A histidine sits among the leucines of a helix on the DnrO protein from Betaproteobacteria, in a site where nonpolar side chains are flanked by charged ones. DnrO is the target here, and the binder is a 67-residue helical minibinder. Every structure and binding outcome below comes from computation, with nothing measured by experiment.

Target sequence: MRETVKHILLPALLALLLGAAPATRAHDHEHSHQEAAPQQLTLKNGHKWATDEALRQAMSRIRAEMAASQPAKQGERVPLQQYQAAARKVNEQIAFMVQNCKLDKDADAMLHLVLADIIAGADAMAGQNWGNARQGAKKITHALENYATYFEHPGW

Starting binder: MKEELEEELRELKEEYRKLEKDYEEFLKEVEKNGMTPESVAVNAHFAFAFHTLEYRIRVVKEKLEKQ

The predicted pose of the binder on its target:
């Protein structure tokens, strides 16, 4: 069973950051990604990428959480605590899908781009700033639109 | 070069072992203290880190097969 407690892990995540990017560069660099992973979502020869059951289940659950996190009436704010609760559930599905899905390597690379946006959105939704949480929810909704555009998901 | 790719693969495998060790320590703390929203987020970040390293290792292994 994989569970979560944070006080050991924060240093470990910082160590991982050092391997990912040059530290002293300019702030935003969309151009330094030439070596490894794809920079943009693409189709597989004009077709959507195959998915498996674990991936489809996780993405459906994330979609349901985002639908439930909409305002009850147009113009009303979603309470910050509701965004935070949704973030916890999204984070549970991120771990589930990575631990259980089996995709070929090129589909995994495409999934990585979608996951990066979902995890960033969940981090924002978990925070203390309502505006950032709202933008995080929008980021996840957009990532789900990208997922549906590029990945084969029957019944989406 | 093949030798450079073999060195890169060794380094990636060592990073993977370190990530595994850190994850094991994390799981021990979870067993003691239980899940919180924060530790659920940390676990998701571990999952993403494993996903990234597994991809990088596969890329290097494929390059070595082409040598």

The binder starts out docked mainly through its second helix. Its F48, H51 and T52 surround that histidine, target H112, while its H45 hydrogen bonds to target D123. Its R58 and E62 form salt bridges with target D108 and K105, respectively. This starting design is the first running best.

## Design 1

With A41R/F48M/E62D introduced, the predicted affinity of the binder for the target falls. Binder R41 gains a salt bridge to target D123, and D62 keeps the bridge to target K105 but loses the packing. Where F48 covers target H112, L115, A116 and I119, M48 reaches only L115, and the pose shifts. Thinner packing may outweigh the new charge pair.

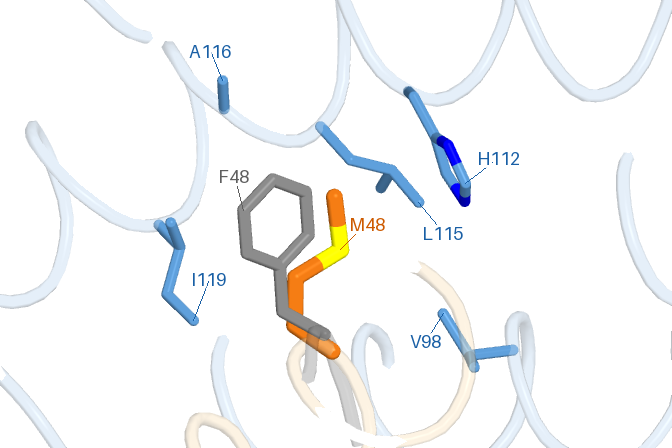
F48M beside target H112, L115, A116 and I119, with the old side chain gray, the new one orange and target residues blue. These views use one predicted model apiece and draw its polar contacts as dashes; the text goes by what most predictions agree on, which may be fewer bonds.

## Design 2

So, the V42I/F48M/Y55L variant versus the running best: the variant is predicted to bind far more weakly. It has no reliable docked structure, so its contacts are unknown. In the running best, V42 rests on target K6 and L9, F48 on the patch around target L115, and Y55 on target A37 and A109. Disturbing such widely spaced supports together may be too much.

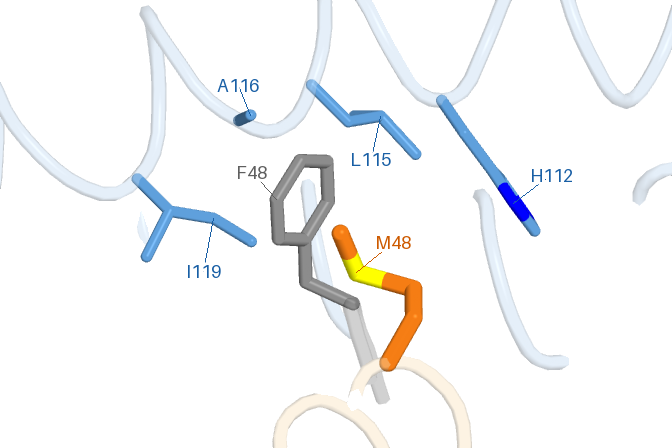
F48M with target H112, L115, A116 and I119.

## Design 3

Binder with F26L/V30H/F48D: a much weaker predicted hit than the running best. No trustworthy pose emerges. F48D puts a short, charged side chain where a ring lay against target L115 and I119, and burying a carboxylate is generally costly. F26L also alters a contact with target V5 and L9, so the blame may be shared. Binder V30 has no regular partner to lose.

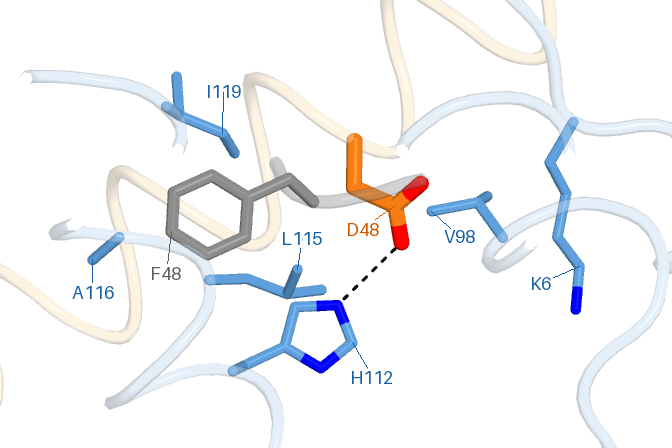
F48D near target H112, L115, A116 and I119.

## Design 4

The N33P/F46Y/H51V change badly hurts predicted binding, and the binder's placement becomes uncertain. Valine is probably too short to replace H51 against target D108 and H112, while F46Y adds a hydroxyl to a ring that lies on target L9. Binder N33 makes no lasting contact, but proline there could distort the first helix.

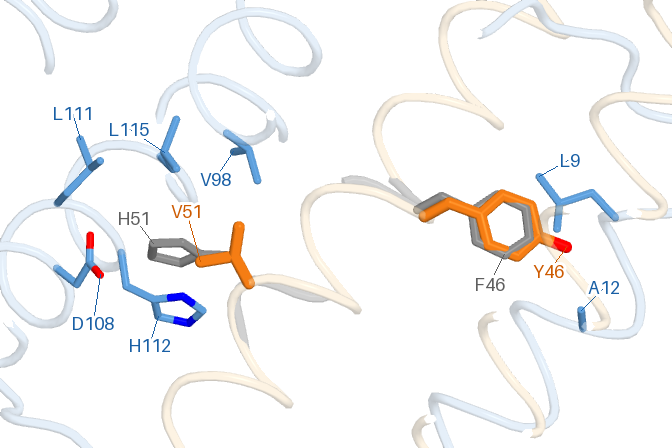
H51V and F46Y laid onto the earlier pose, near target L9, D108 and H112.

## Design 5

Re: E25L/N43E/R58A on this binder, it is expected to bind the target far more loosely. There is no dependable pose to inspect. R58A necessarily gives up the salt bridge to target D108, a plausible cost. The other original contacts are faint, with E25 grazing target I8 and N43 grazing target A95 and Q99.

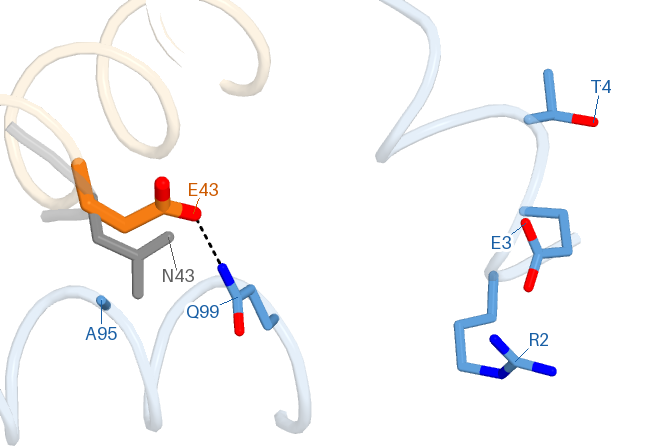
N43E with target A95, Q99 and R2 through T4.

## Design 6

With M35L/P37Q/H45Y introduced, computed affinity drops sharply, and no convincing complex forms. Binder H45 normally lies against target L13 and I119 and hydrogen bonds to D123, a geometry the longer tyrosine may be unable to match. Binder M35 and P37 only brush target R88, though their mutations could contribute.

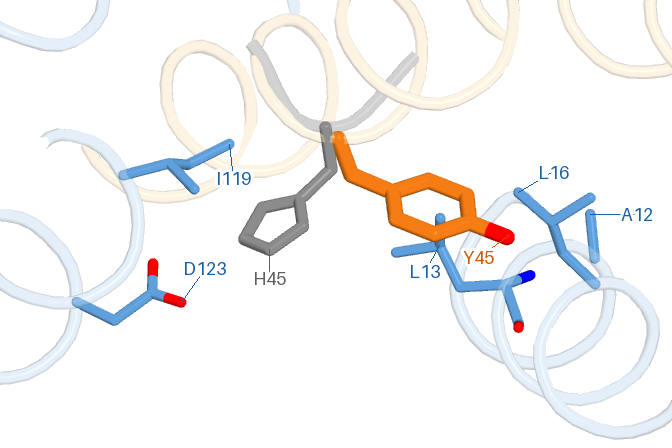
H45Y laid onto the earlier pose, beside target L13, I119 and D123.

## Design 7

So, D22Y/F26Y/A49L versus the running best: the variant is modelled as binding far more weakly. Its position on the target is unresolved. Leucine may crowd the spot where A49 meets target L16, and F26Y brings a polar group toward target V5 and L9. Binder D22 has no consistent contact beforehand.

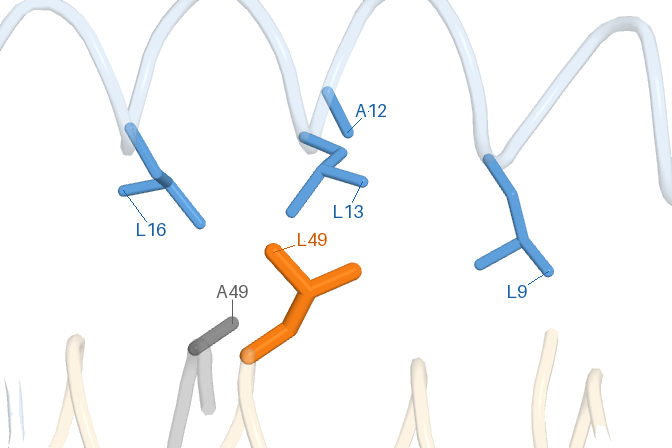
A49L with target L9, A12, L13 and L16.

## Design 8

Binder with E29V/F48R/E62S: a far weaker hit than the running best, by prediction. It cannot be docked with confidence. As in design 3, a charge replaces F48 opposite target L115 and I119, suggesting that neither sign suits this patch. The variant also gives up the E62 salt bridge to target K105 and shortens E29, which touches target V5.

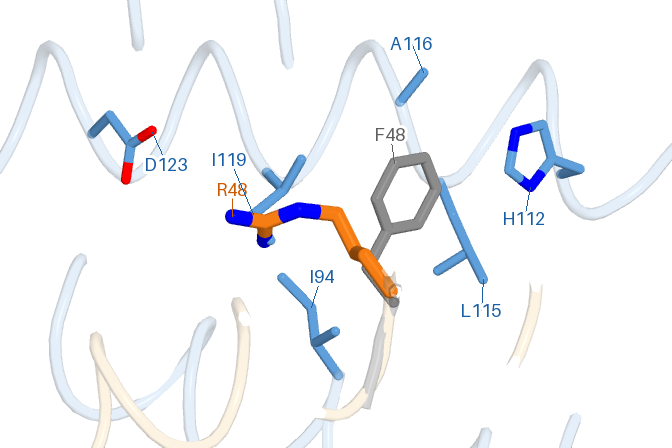
F48R laid onto the earlier pose, near target H112, L115 and I119.

## Design 9

The V30M/V40A/A41V change strongly hurts modelled binding and leaves no credible pose. Binder V40 nestles against target R88, N91 and E92, a surface alanine probably underfills. A41V adds bulk near target N91, while binder V30 has no stable contact. Their separate effects cannot be told apart.

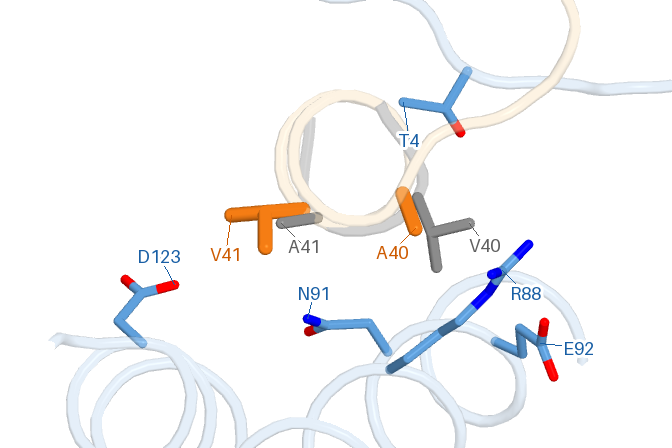
V40A and A41V laid onto the earlier pose, with target R88, N91 and E92.

## Design 10

Re: F48M/H51F/E54R on this binder, it is predicted to bind the target more tightly. F51 keeps the histidine's contacts with target D108 and H112 and adds nonpolar V98, L111 and L115. In the shifted pose, M48 lies on target I94 and L115. R54 hydrogen bonds to the backbone of target V98, whereas E54 had no steady partner.

F48M also appears in the unsuccessful designs 1 and 2, so its value probably depends on context: a flexible methionine may make room for the new ring at 51. All three mutations carry forward in the new running best.

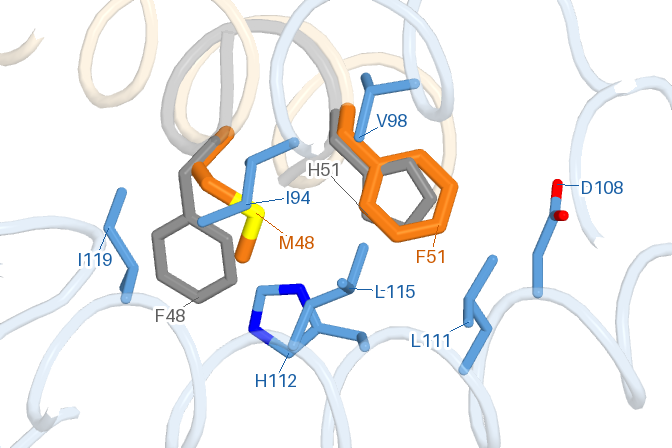
F48M and H51F with target I94, V98, L111, H112 and L115.

## Design 11

With E11N/E15R/M48F introduced, predicted affinity falls steeply. F48 regains target H112, A116 and I119 but leaves I94, and the pose moves. Binder positions 11 and 15 have no persistent contact before or after, which points toward 48, although their altered charge could matter. Phenylalanines at 48 and 51 may compete for the space around target L115.

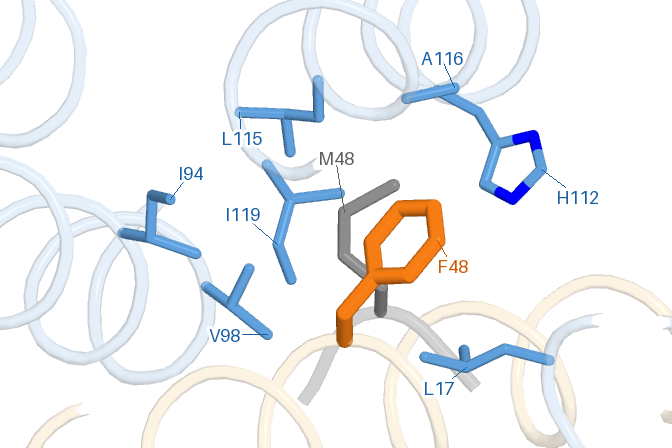
M48F beside target I94, H112, L115, A116 and I119.

## Design 12

So, L12K/A47T/F51Y versus the running best: the variant is computed to bind much more weakly, without a reliable pose. F51Y adds a hydroxyl to a ring lodged against target V98 and L111, and A47T puts a branched, polar group where alanine meets target A95 and V98. Either could spoil a close nonpolar fit. Binder L12 is outside the interface, so lysine there might act through the fold.

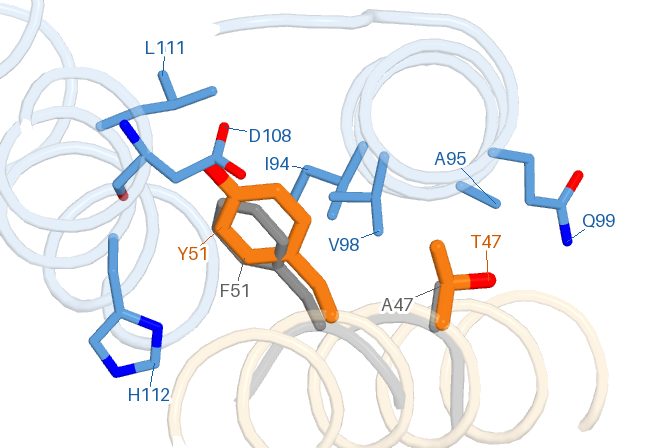
F51Y and A47T laid onto the earlier pose, near target A95, V98 and L111.

## Design 13

Binder with E29I/V40Q/F46L: a weaker predicted hit than the running best. I29 gains packing against target M1 and V5, Q40 keeps valine's contacts with target R88, N91 and E92, and binder position 46 stays unengaged. The pose shifts, but the contacts do not explain the loss.

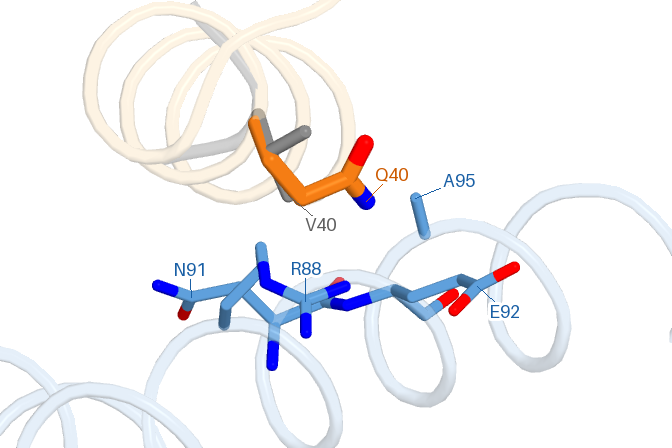
V40Q with target R88, N91, E92 and A95.

## Design 14

The D22A/M35E/P37A change helps predicted binding. Binder M35 and P37 only skim target R88. After a shift in pose, E35 in the binder's loop forms a salt bridge with that arginine and binder A37 packs against it. Position 22 stays off the target. Better engagement of R88 is the likely explanation, though no mutation is tested alone. This design becomes the running best, with all three retained.

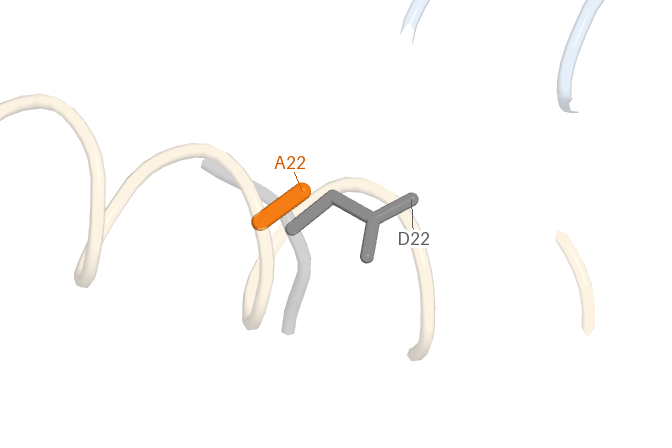
D22A on the binder, with no target residue close enough to draw.

## Design 15

Re: E15D/A41P/K63L on this binder, it is modelled as binding far more loosely. The pose shifts, and binder E35, A37 and V40 all lose their hold on target R88. Proline lacks the backbone hydrogen that helices use for bonding, so P41 may distort this stretch while still grazing target N91. L63 also drops the lysine's contact with target E35, and D15 remains marginal near target L16.

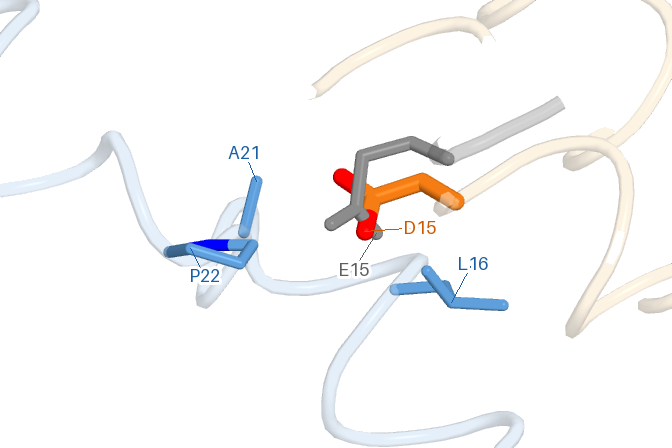
E15D near target L16, A21 and P22.

## Design 16

With V40A/A41F/K63E introduced, expected affinity falls a long way. A40 scarcely reaches target R88, N91 and E92, while F41 leans on target D123 instead of brushing N91. Binder position 63 switches from target E35 to Q34. The pose moves and the loop's salt bridge to target R88 breaks, suggesting that the new contacts are a poor trade.

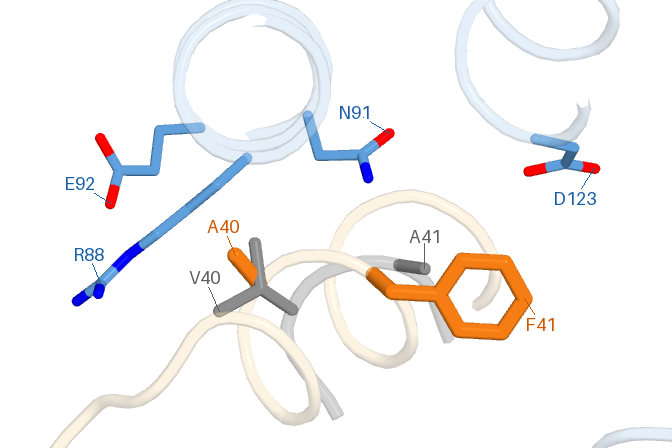
V40A and A41F with target R88, N91, E92 and D123.

## Design 17

So, V42I/M48F/Y55L versus the running best: the variant is predicted to bind much more weakly. F48 again exchanges target I94 for H112, A116 and I119 as the pose shifts. I42 loses the packing on target L9, L55 adds target D108, and binder A37 leaves target R88. The echo of design 11 supports methionine at 48 alongside F51, without isolating it.

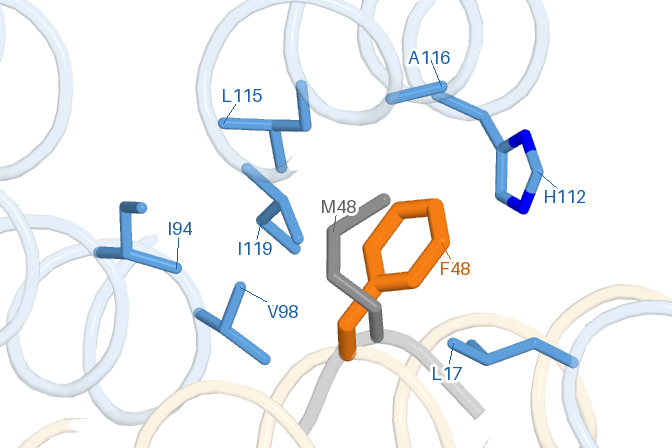
M48F with target I94, H112, L115, A116 and I119.

## Design 18

Binder with T36D/E38S/V40A: a weaker computed hit than the running best. The shorter S38 only brushes target K6, and A40 loosens against target R88, N91 and E92. D36, like threonine, merely grazes target R88, and the salt bridge from binder E35 disappears. Lost packing and charge pairing probably account for the decline.

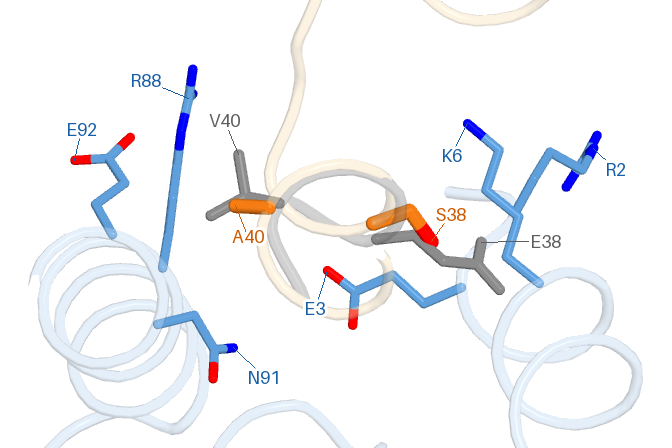
V40A and E38S with target K6, R88, N91 and E92.

## What the predictions favor

The overall best is design 14, which carries D22A/M35E/P37A/F48M/H51F/E54R. It has a confidently modelled interface and is predicted to bind far better than the start.

Final binder: MKEELEEELRELKEEYRKLEKAYEEFLKEVEKNGETAESVAVNAHFAMAFFTLRYRIRVVKEKLEKQ

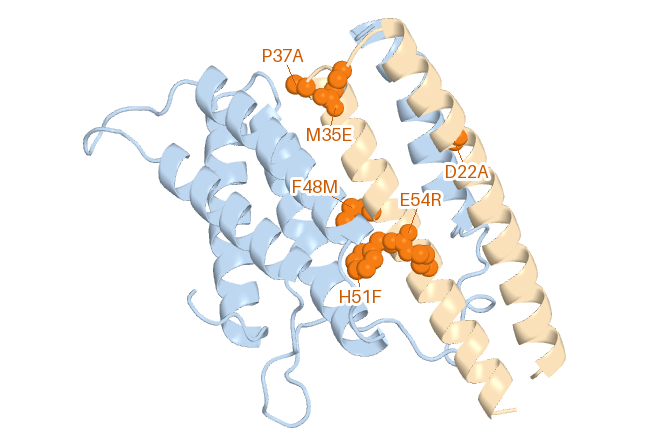
The whole final complex, with the target pale blue, the binder pale orange and side chains that differ from the start as orange spheres.

The predictions favor a helix with a nonpolar center: F51 against target V98, L111 and H112, paired with flexible M48 against target I94 and L115. Small alanines at binder positions 44 and 47 sit close to the target alongside them.

Toward one end, the favored binder surrounds target R88 with an acidic residue at 35, a small one at 37 and valine at 40, while its H45 hydrogen bonds to target D123. Toward the other, it keeps Y55 on target K105 and A109, R58 paired with target D108, and E62 paired with target K105.

The predictions disfavor a charge at binder position 48, phenylalanine at both 48 and 51, valine or tyrosine at 51, alanine or glutamine at 40, and proline or larger residues at 41. Because every mutation is tested in company, these preferences are inferences from combinations, strongest where the same pattern recurs.